Engineer: The target is the type I restriction modification DNA specificity domain-containing protein from Mycoplasmopsis fermentans: MIRINMEYKLKELGIFETGSTLIKKIGNFPAFGGNGIITYVNKWNVDEDAIIIGRVGANCGCVNITNKKSFVTDNALIFKPKEKNMARFYFYFLLHLNLNKFHIGSSQPLLTQGILGNIKINIPSLNKCQKISKILDNIDNQIERNNSMVQKLQSFEQALIFSKKWGANYAC

The binder is an antibody Fv, numbered sequentially along each chain: VH: QVQLQQSGAELMKPGASVKISCKSTGYTFKSYNMEWIKQRPGHGLEWIGEILIEYDILNYNEKFKGKATFTADTSSNTAYMQLSSLTFEDSAVYYCARGARSKKQKRREYWGQGTSVTVSS VL: DIVMTQSPSSLSASLGGRVTITCKASQDIKHLVGWYQHRPGKGPRLLIHYGTKLSPGIPSRFSGGGSGRDYSFNISNLEPEDIATYYCLQMYYNKTFGGGTKLEIK

Computed backbone of the complex, before any changes:
């Protein structure tokens, strides 16, 4: 049986949107800039498994993915896969593609929905990509658990260091 | 020095096709997008689309899908636009333009001199 | 497609004066607007990108503003070289020029 890769344009696989102007009110929803979470706010405009792409400047081409309801700022583009179970596959595929190389712009890099939507990718059948995406979901969940444990240990260690080094009331 | 030299004026009949060339010198041809712009007398500018040459990414204005086709030949540093099924509304001056990038000489846009296409019976 | 409605279609103004040109987009374009100058006998030139940012080498007497759907472009201290047609351009999804504004100086 010969394995056949399929060619797609990204716009055939999902919908591109732009983020919104951020009005900072503190809350529990992560707010994404061009590269990662910049604050937490009381509003959201995307669900989990949305792919966030930095569209301008130093963060042009940075790729992130949401794991819960989140707010995406207008410094980023949003790629929403047609099938949510494909999100991890597209996240890692786009991360390795190095989207920055497709930028345009006169004074700083810019990625546009038109350019991104017309990027051609060659991938396995969608059924196989869904299986890969599920495996990646499982791996990411395991990594997040391990990082949380490491982060808790690092936080405890820093508290011990700060307690010894900054035990005086000057450590504000 | 960056230059974009377009092919000469074309007199065409309705229903024909025409291919406009845009020869580039003075920069690394494949490292930039090439854009195509239409200017009808009295109608201002219309963006036809662009090609990211290195990656063969084609992005057309929906109005011009089926009308315009972009190609590029990296061996001759020449971009092409073909207009098919010409009508009187295709009579215009057509520009190629090298898009800008954020570094040094890459920060400027450069435009070809324009190619006049006249469609008449 | 995103439509850019540019106003006015023509202007006449005095040397040293000030003019304002506006563009209204058919939807929110998130400041992804540029302003071009097209002088007679020359190719178009980008003056302002991303709504407000001057291109390299462009004098500060050119300025841009606005947000959402409504954008403006200003020229102050008009000079004879400013005789041109001016266009807005949206870059939010593909690119769409406004209808243009012919500037004459009396």
């Amino acid at each position: 049986m010969i394995r056949i890769n399929m060619e797609y344009k990204l716009k055939e696989l999902g919908i591109f949107e732009t983020g919104s102007t951020l009005i900072k009110k503190i809350g529990n929803f992560p707010a994404f800039g061009g590269n990662g979470i910049i604050t937490y706010v009381n509003k959201w405009n995307v669900d989990e498994d949305a792919i966030i792409i930095g569209r301008v400047g130093a963060n042009c081409g940075c790729v992130n993915i949401t794991n819960k309801k989140s707010f995406v700022t207008d410094n980023a583009l949003i790629f929403k896969p047609k099938e949510k179970n494909m999100a991890r596959f597209y996240f890692y595929f786009l991360l390795h593609l190095n989207l920055n190389k497709f930028h345009i712009g006169s004074s700083q890099p810019l990625l546009t929905q038109g350019i991104l939507g017309n990027i051609k990718i060659n991938i396995p059948s969608l059924n196989k990509c869904q299986k890969i995406s599920k495996i990646l979901d499982n791996i990411d969940n395991q990594i997040e658990r391990n990082n949380s444990m490491v982060q808790k240990l690092q936080s405890f260690e820093q508290a011990l260091i700060f307690s010894k080094k900054w035990g005086a009331n000057y450590a504000c | 020095q960056v230059q974009l030299q377009q092919s000469g004026a074309e007199l065409m009949k309705p229903g024909a096709s025409v291919k406009i060339s845009c020869k580039s010198t003075g920069y690394t041809f494949k490292s930039y997008n090439m854009e195509w712009i239409k200017q009808r007398p009295g109608h201002g500018l219309e963006w036809i689309g662009e090609i990211l040459i290195e990656y063969d990414i084609l992005n057309y204005n929906e109005k011009f899908k089926g009308k315009a086709t972009f190609t590029a030949d990296t061996s001759s540093n020449t971009a092409y636009m073909q207009l098919s099924s010409l009508t009187f509304e295709d009579s215009a001056v057509y520009y190629c333009a090298r898009g800008a990038r954020s570094k040094k000489q890459k920060r400027r846009e450069y435009w070809g001199q324009g190619t006049s296409v006249t469609v008449s019976s | 497609d995103i439509v850019m409605t540019q106003s006015p279609s023509s202007l006449s103004a005095s040397l040293g004066g000030r003019v304002t040109i506006t563009c209204k987009a058919s939807q929110d374009i998130k400041h992804l607007v540029g302003w071009y100058q097209h002088r007679p006998g020359k190719g178009p030139r980008l003056l302002i990108h991303y709504g407000t940012k001057l291109s390299p080498g462009i004098p500060s007497r050119f300025s841009g503003g606005g947000s959402g759907r409504d954008y403006s472009f200003n020229i102050s201290n008009l000079e004879p070289e400013d005789i041109a047609t001016y266009y807005c351009l949206q870059m939010y999804y593909n690119k769409t020029f406004g209808g243009g504004t012919k500037l004459e100086i009396k």

How does it sit?

Analyst: Mostly along the target's K101 to K120. Heavy-chain CDR-H2 covers the target's F102 and I115, while CDR-H3 meets its H103 to Q108 loop. The light chain reaches that loop too, plus the target's T18, R55, L110 and Q113. All structures and changes in binding here are predicted, not measured.

Engineer: What's the likely effect of heavy-chain L58F+R101H with light-chain Y92F+Y93M?

Analyst: Likely a loss in binding. Heavy-chain H101 lacks the arginine's hydrogen bonds to the target's K101 and H103 backbone, and light-chain M93 gives up the target's Q113. Light-chain F92 moves from the target's T18 to R55, but the whole pose shifts, obscuring each swap's share.

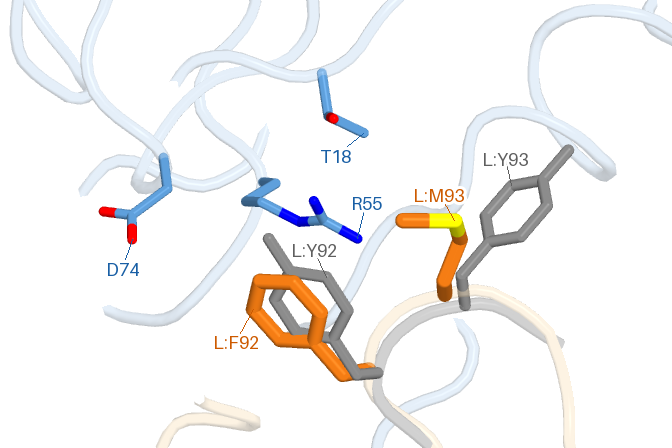
Light-chain Y92F+Y93M near target T18, R55 and D74, the old binder overlaid on the new pose, with old side chains gray, new ones orange and target residues blue. These views use one predicted model apiece and draw its polar contacts as dashes; the text counts only contacts that most of the models share.

Engineer: Is it true that heavy-chain L52V+L58V would leave binding unaffected?

Analyst: No, predicted binding drops sharply, with no reliable pose. Heavy-chain L52 rests against the target's F102 and I115, whereas L58 only grazes the target. The shorter valine at 52 may fail to reach that greasy patch.

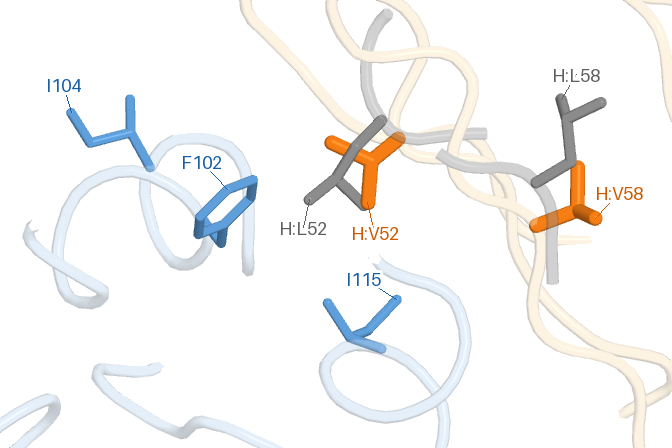
Heavy-chain L52V+L58V with target F102, I104 and I115.

Engineer: Does the mutant with heavy-chain S102D and light-chain L32I+K53N+Y93I retain less affinity than the working design?

Analyst: Yes, far less is predicted, and its placement is uncertain. The swaps disturb residues touching the target's Q108, R55 and Q113. Aspartate at heavy-chain 102 may bring a charge with no partner, but no swap is tested alone.

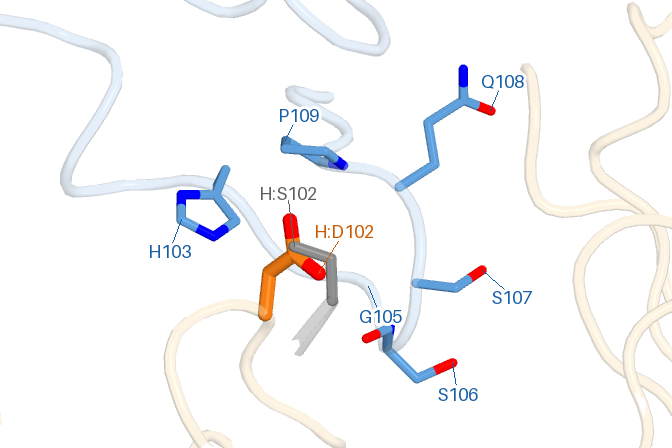
Heavy-chain S102D beside the target's H103 to P109 loop.

Engineer: Is heavy-chain S102P with light-chain L32Y+M91E+Y92F a better binder than the working design?

Analyst: Yes, it's predicted to be better, and becomes the working design. The serine lay against the target's Q108; the proline nestles against H103, G105, S107 and P109, perhaps also stiffening CDR-H3. Light-chain Y32 trades the target's R55 for V56, Q108 and L110, and hydrogen-bonds to its P109 backbone. Light-chain F92 settles on the target's R55, V56 and L110 as E91 loosens from L110. Broader ring packing plausibly explains the gain.

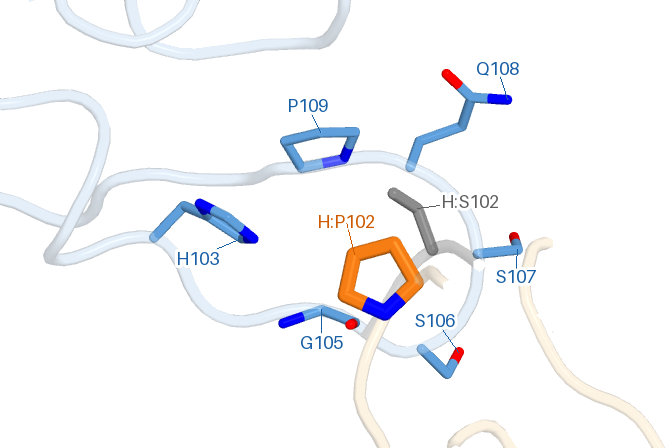
Heavy-chain S102P beside target H103, G105, S107 and P109.

Engineer: What's the likely effect of light-chain K30V+Y32F+H49N+Y50N?

Analyst: Likely a large loss, with no trustworthy pose. Valine cannot keep the salt bridge from light-chain K30 to the target's D74, and phenylalanine lacks the hydroxyl that presumably bonds to the target's P109 backbone. The asparagines also remove rings lying against the target's S106 and Q108.

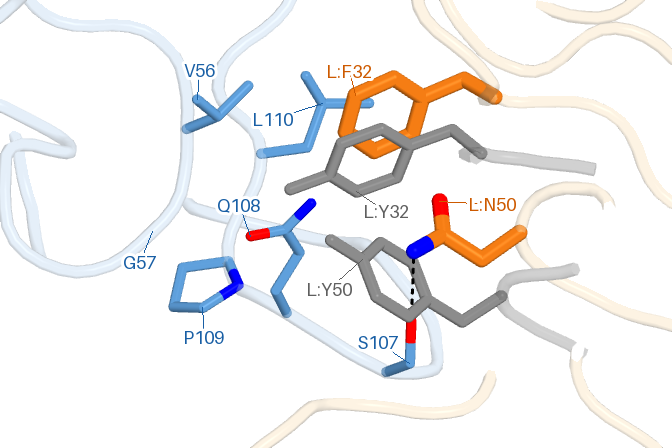
Light-chain Y32F+Y50N near target V56, Q108, P109 and L110.

Engineer: Is it true that heavy-chain Y55L+N59R would leave binding unaffected?

Analyst: No, it's expected to fall steeply, and no pose is convincing. Leucine removes the ring lying on the target's K101 and F102. Arginine may be too bulky where asparagine fits against the target's G114 and I115.

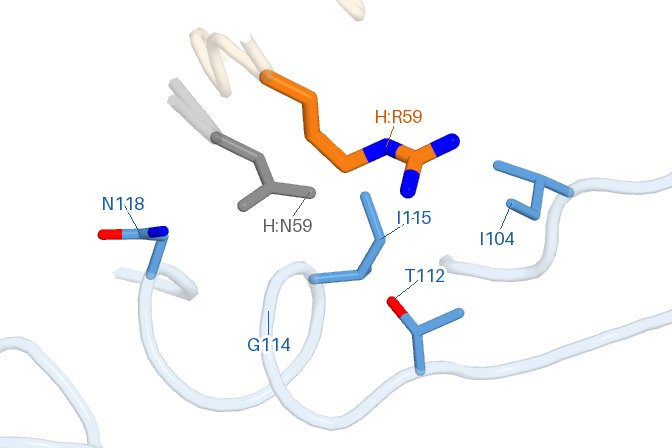
Heavy-chain N59R near target G114, I115 and N118.

Engineer: Does heavy-chain T28N+I57V+R101N with light-chain F92Y retain less affinity?

Analyst: Yes, much less in the prediction, which finds no dependable pose. Heavy-chain I57 spans the target's F102, I115, N118 and I119, so valine may leave a gap. The swaps also replace the arginine bonding to the target's H103 and add a hydroxyl near its V56 and L110. The cause stays unresolved.

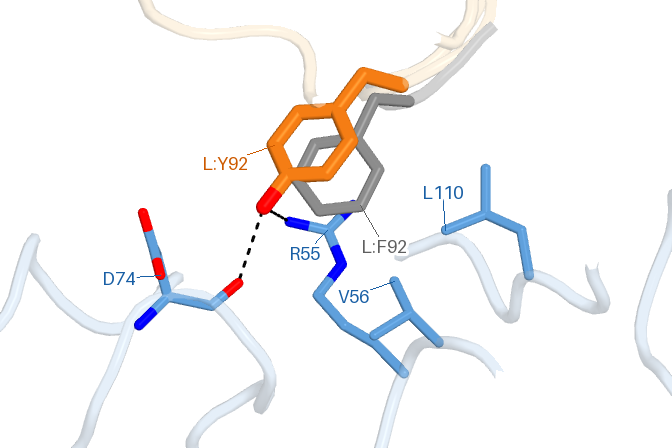
Light-chain F92Y near target R55, V56 and L110.

Engineer: Is heavy-chain R101Q with light-chain Y32D+Y50F+K53N a better binder?

Analyst: No, it's predicted to be far poorer, without a settled position on the target. Aspartate at light-chain 32 replaces a broad ring with a small charge beside the target's hydrophobic V56 and L110. That is a plausible cause, though the residues meeting the target's H103 and Q108 change too.

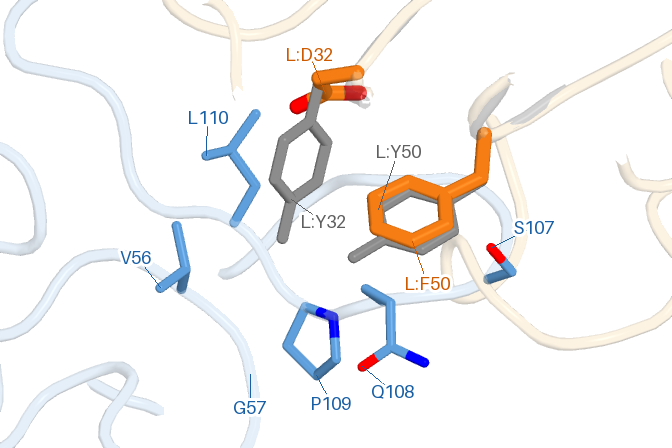
Light-chain Y32D+Y50F, overlaid on the working design's pose, near target V56, Q108 and L110.

Engineer: What's the likely effect of heavy-chain L52W+Y55I+D56E+R107F?

Analyst: Likely a heavy loss, and the pose is unresolved. Tryptophan may crowd the target's I115, while isoleucine removes the ring against its K101 and F102. Glutamate keeps the charge that pairs with the target's K120 but alters its reach.

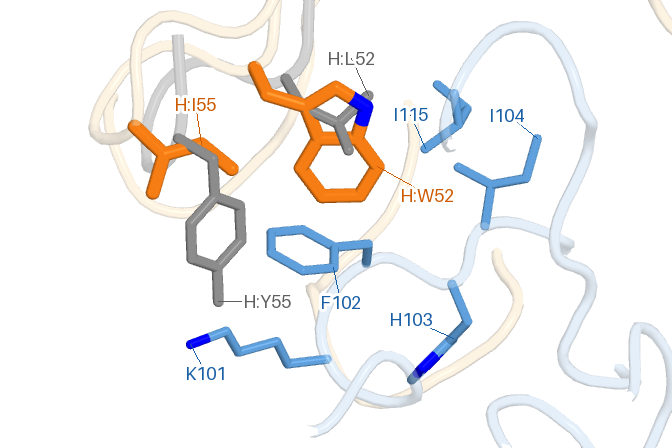
Heavy-chain Y55I+L52W, overlaid on the working design's pose, near target K101, F102 and I115.

Engineer: Is it true that heavy-chain R101N with light-chain Y93E would leave binding unaffected?

Analyst: No, predicted binding rises, and both swaps carry forward. Light-chain Y93 leaned on the target's T18. Glutamate instead forms a salt bridge with the target's R55 and hydrogen-bonds to its Q113 and G114 backbone, which probably drives the gain. Heavy-chain N101 loses the bond to the target's H103, so that bond looks dispensable, and R101N need not explain the earlier loss.

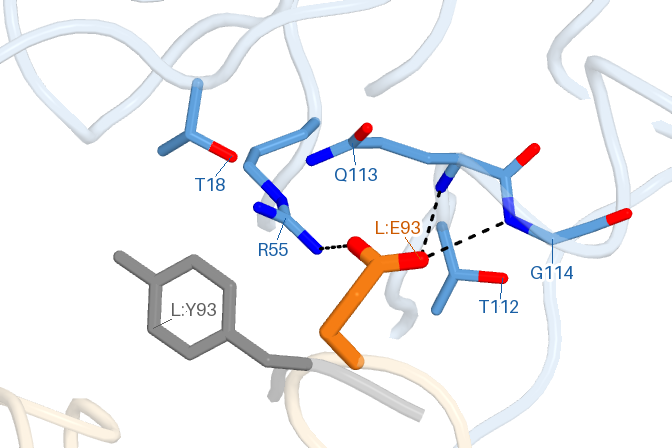
Light-chain Y93E with target T18, R55, Q113 and G114.

Engineer: Does heavy-chain Y55H+A100G+R107A with light-chain E93D retain less affinity?

Analyst: No, it's predicted to hold more, and becomes the working design. Heavy-chain H55 keeps a ring on the target's K101 and F102 and adds a hydrogen bond to that lysine's backbone. Light-chain D93 preserves the bridge to the target's R55 and bonds to both side chain and backbone of its Q113. Heavy-chain 100 and 107 still only brush the target, but N101 gains a backbone bond to its G105, perhaps helped by the neighbouring glycine's flexibility.

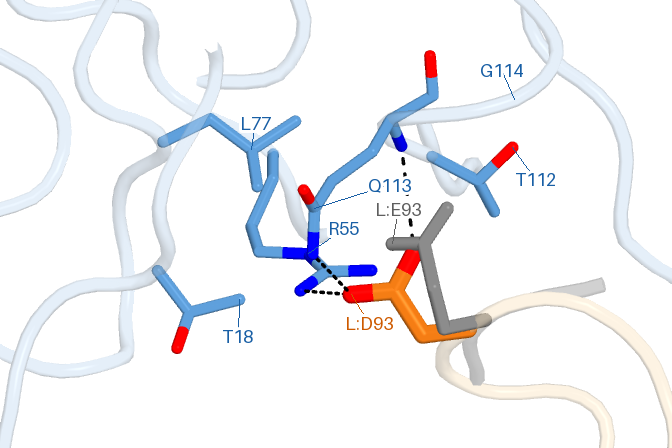
Light-chain E93D with target R55, Q113 and G114.

Engineer: Is heavy-chain L52T+L58M+G100E with light-chain N94H a better binder?

Analyst: No, it's modelled as much poorer. Heavy-chain T52 scarcely reaches the target's I115. Heavy-chain E100 gains hydrogen bonds to the target's G105 and S106 backbone, but heavy-chain N101 and H55 lose theirs to the target's G105 and K101. The new bonds may come at the expense of the surrounding fit.

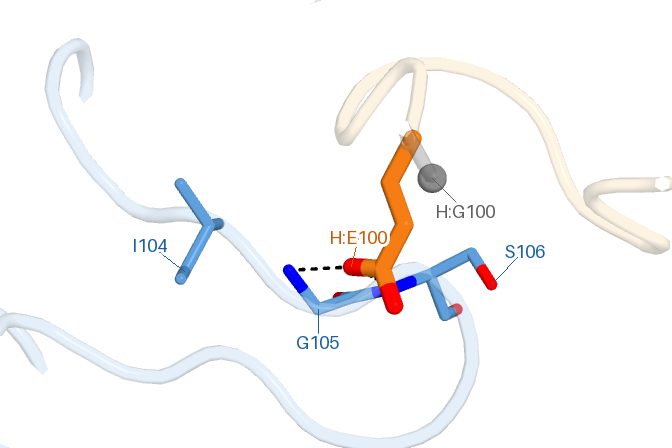
Heavy-chain G100E beside target I104, G105 and S106.

Engineer: What's the likely effect of light-chain K30M+Y50R?

Analyst: Likely a loss. Uncharged methionine forfeits the lysine's salt bridge to the target's D74 and hydrogen bond to its N75. Arginine only skims the target's S107 and Q108, where tyrosine sat snugly, and light-chain Y32 loses that glutamine too.

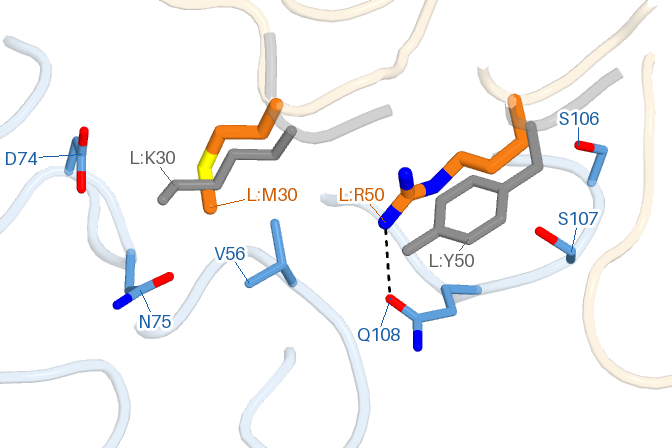
Light-chain K30M+Y50R near target D74, N75, S107 and Q108.

Engineer: Is it true that heavy-chain G100N+P102L with light-chain Y32M+H49L would leave binding unaffected?

Analyst: No, computed binding drops a long way. Heavy-chain L102 leaves the target's H103 to G105 for S107 to P109, and heavy-chain N101 loses its backbone bond. Light-chain M32 and L49 still touch the target but lose the hydrogen bonds to its P109 and S106. Hydrophobic contact apparently cannot replace those bonds and the proline's fit.

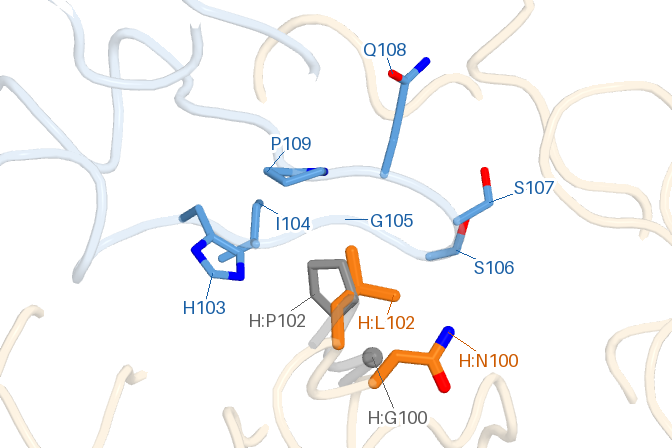
Heavy-chain P102L+G100N along the target's H103 to P109 loop.

Engineer: Does heavy-chain N59P with light-chain D28G retain less affinity?

Analyst: No, about the same is predicted, so the working design stays. Proline keeps contact with the target's G114 and picks up I115, which heavy-chain E50 loses. Glycine removes a negative charge near the target's D74, with no evident net benefit.

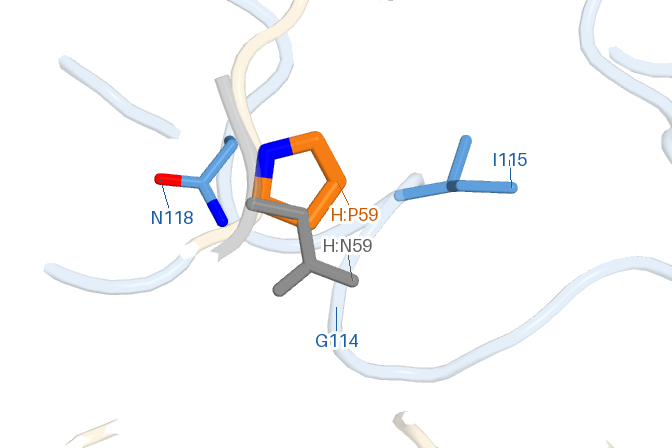
Heavy-chain N59P near target G114, I115 and N118.

Engineer: Which design comes out best overall?

Analyst: The one carrying heavy-chain Y55H+A100G+R101N+S102P+R107A and light-chain L32Y+M91E+Y92F+Y93D. It has a confidently modelled interface and is predicted to bind far better than the start: VH: QVQLQQSGAELMKPGASVKISCKSTGYTFKSYNMEWIKQRPGHGLEWIGEILIEHDILNYNEKFKGKATFTADTSSNTAYMQLSSLTFEDSAVYYCARGGNPKKQKAREYWGQGTSVTVSS VL: DIVMTQSPSSLSASLGGRVTITCKASQDIKHYVGWYQHRPGKGPRLLIHYGTKLSPGIPSRFSGGGSGRDYSFNISNLEPEDIATYYCLQEFDNKTFGGGTKLEIK

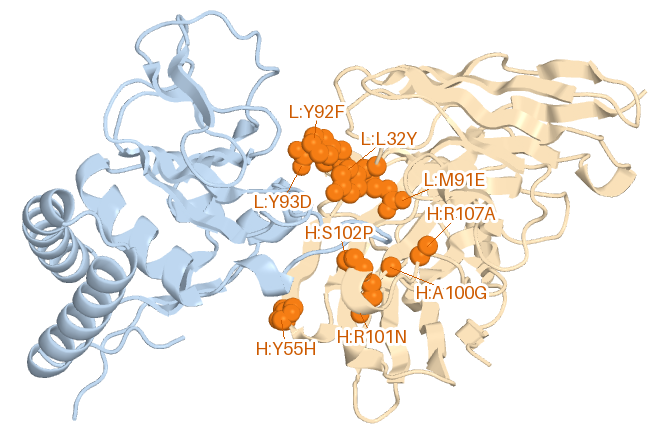
The whole final complex, target pale blue and binder pale orange, with side chains that differ from the start as orange spheres.

Engineer: What does this target want from a binder?

Analyst: The predictions favor heavy-chain L52 and I57 on the target's hydrophobic patch around I115, and a ring such as histidine at heavy-chain 55 against its K101 and F102. Along the target's H103 to P109 loop, they favor heavy-chain G100 and P102, with light-chain H49 and Y50. Light-chain Y32 and F92 supply aromatic packing around the target's L110. Complementary charges complete the interface: an acid at light-chain 93 for the target's R55, and lysine at light-chain 30 for its D74.

They disfavor resizing heavy-chain L52, putting aliphatic side chains at 55, enlarging G100 or replacing P102. Losing light-chain K30, Y32 or Y50 also accompanies weaker predicted binding. Every mutant combines swaps, so these preferences remain inferences.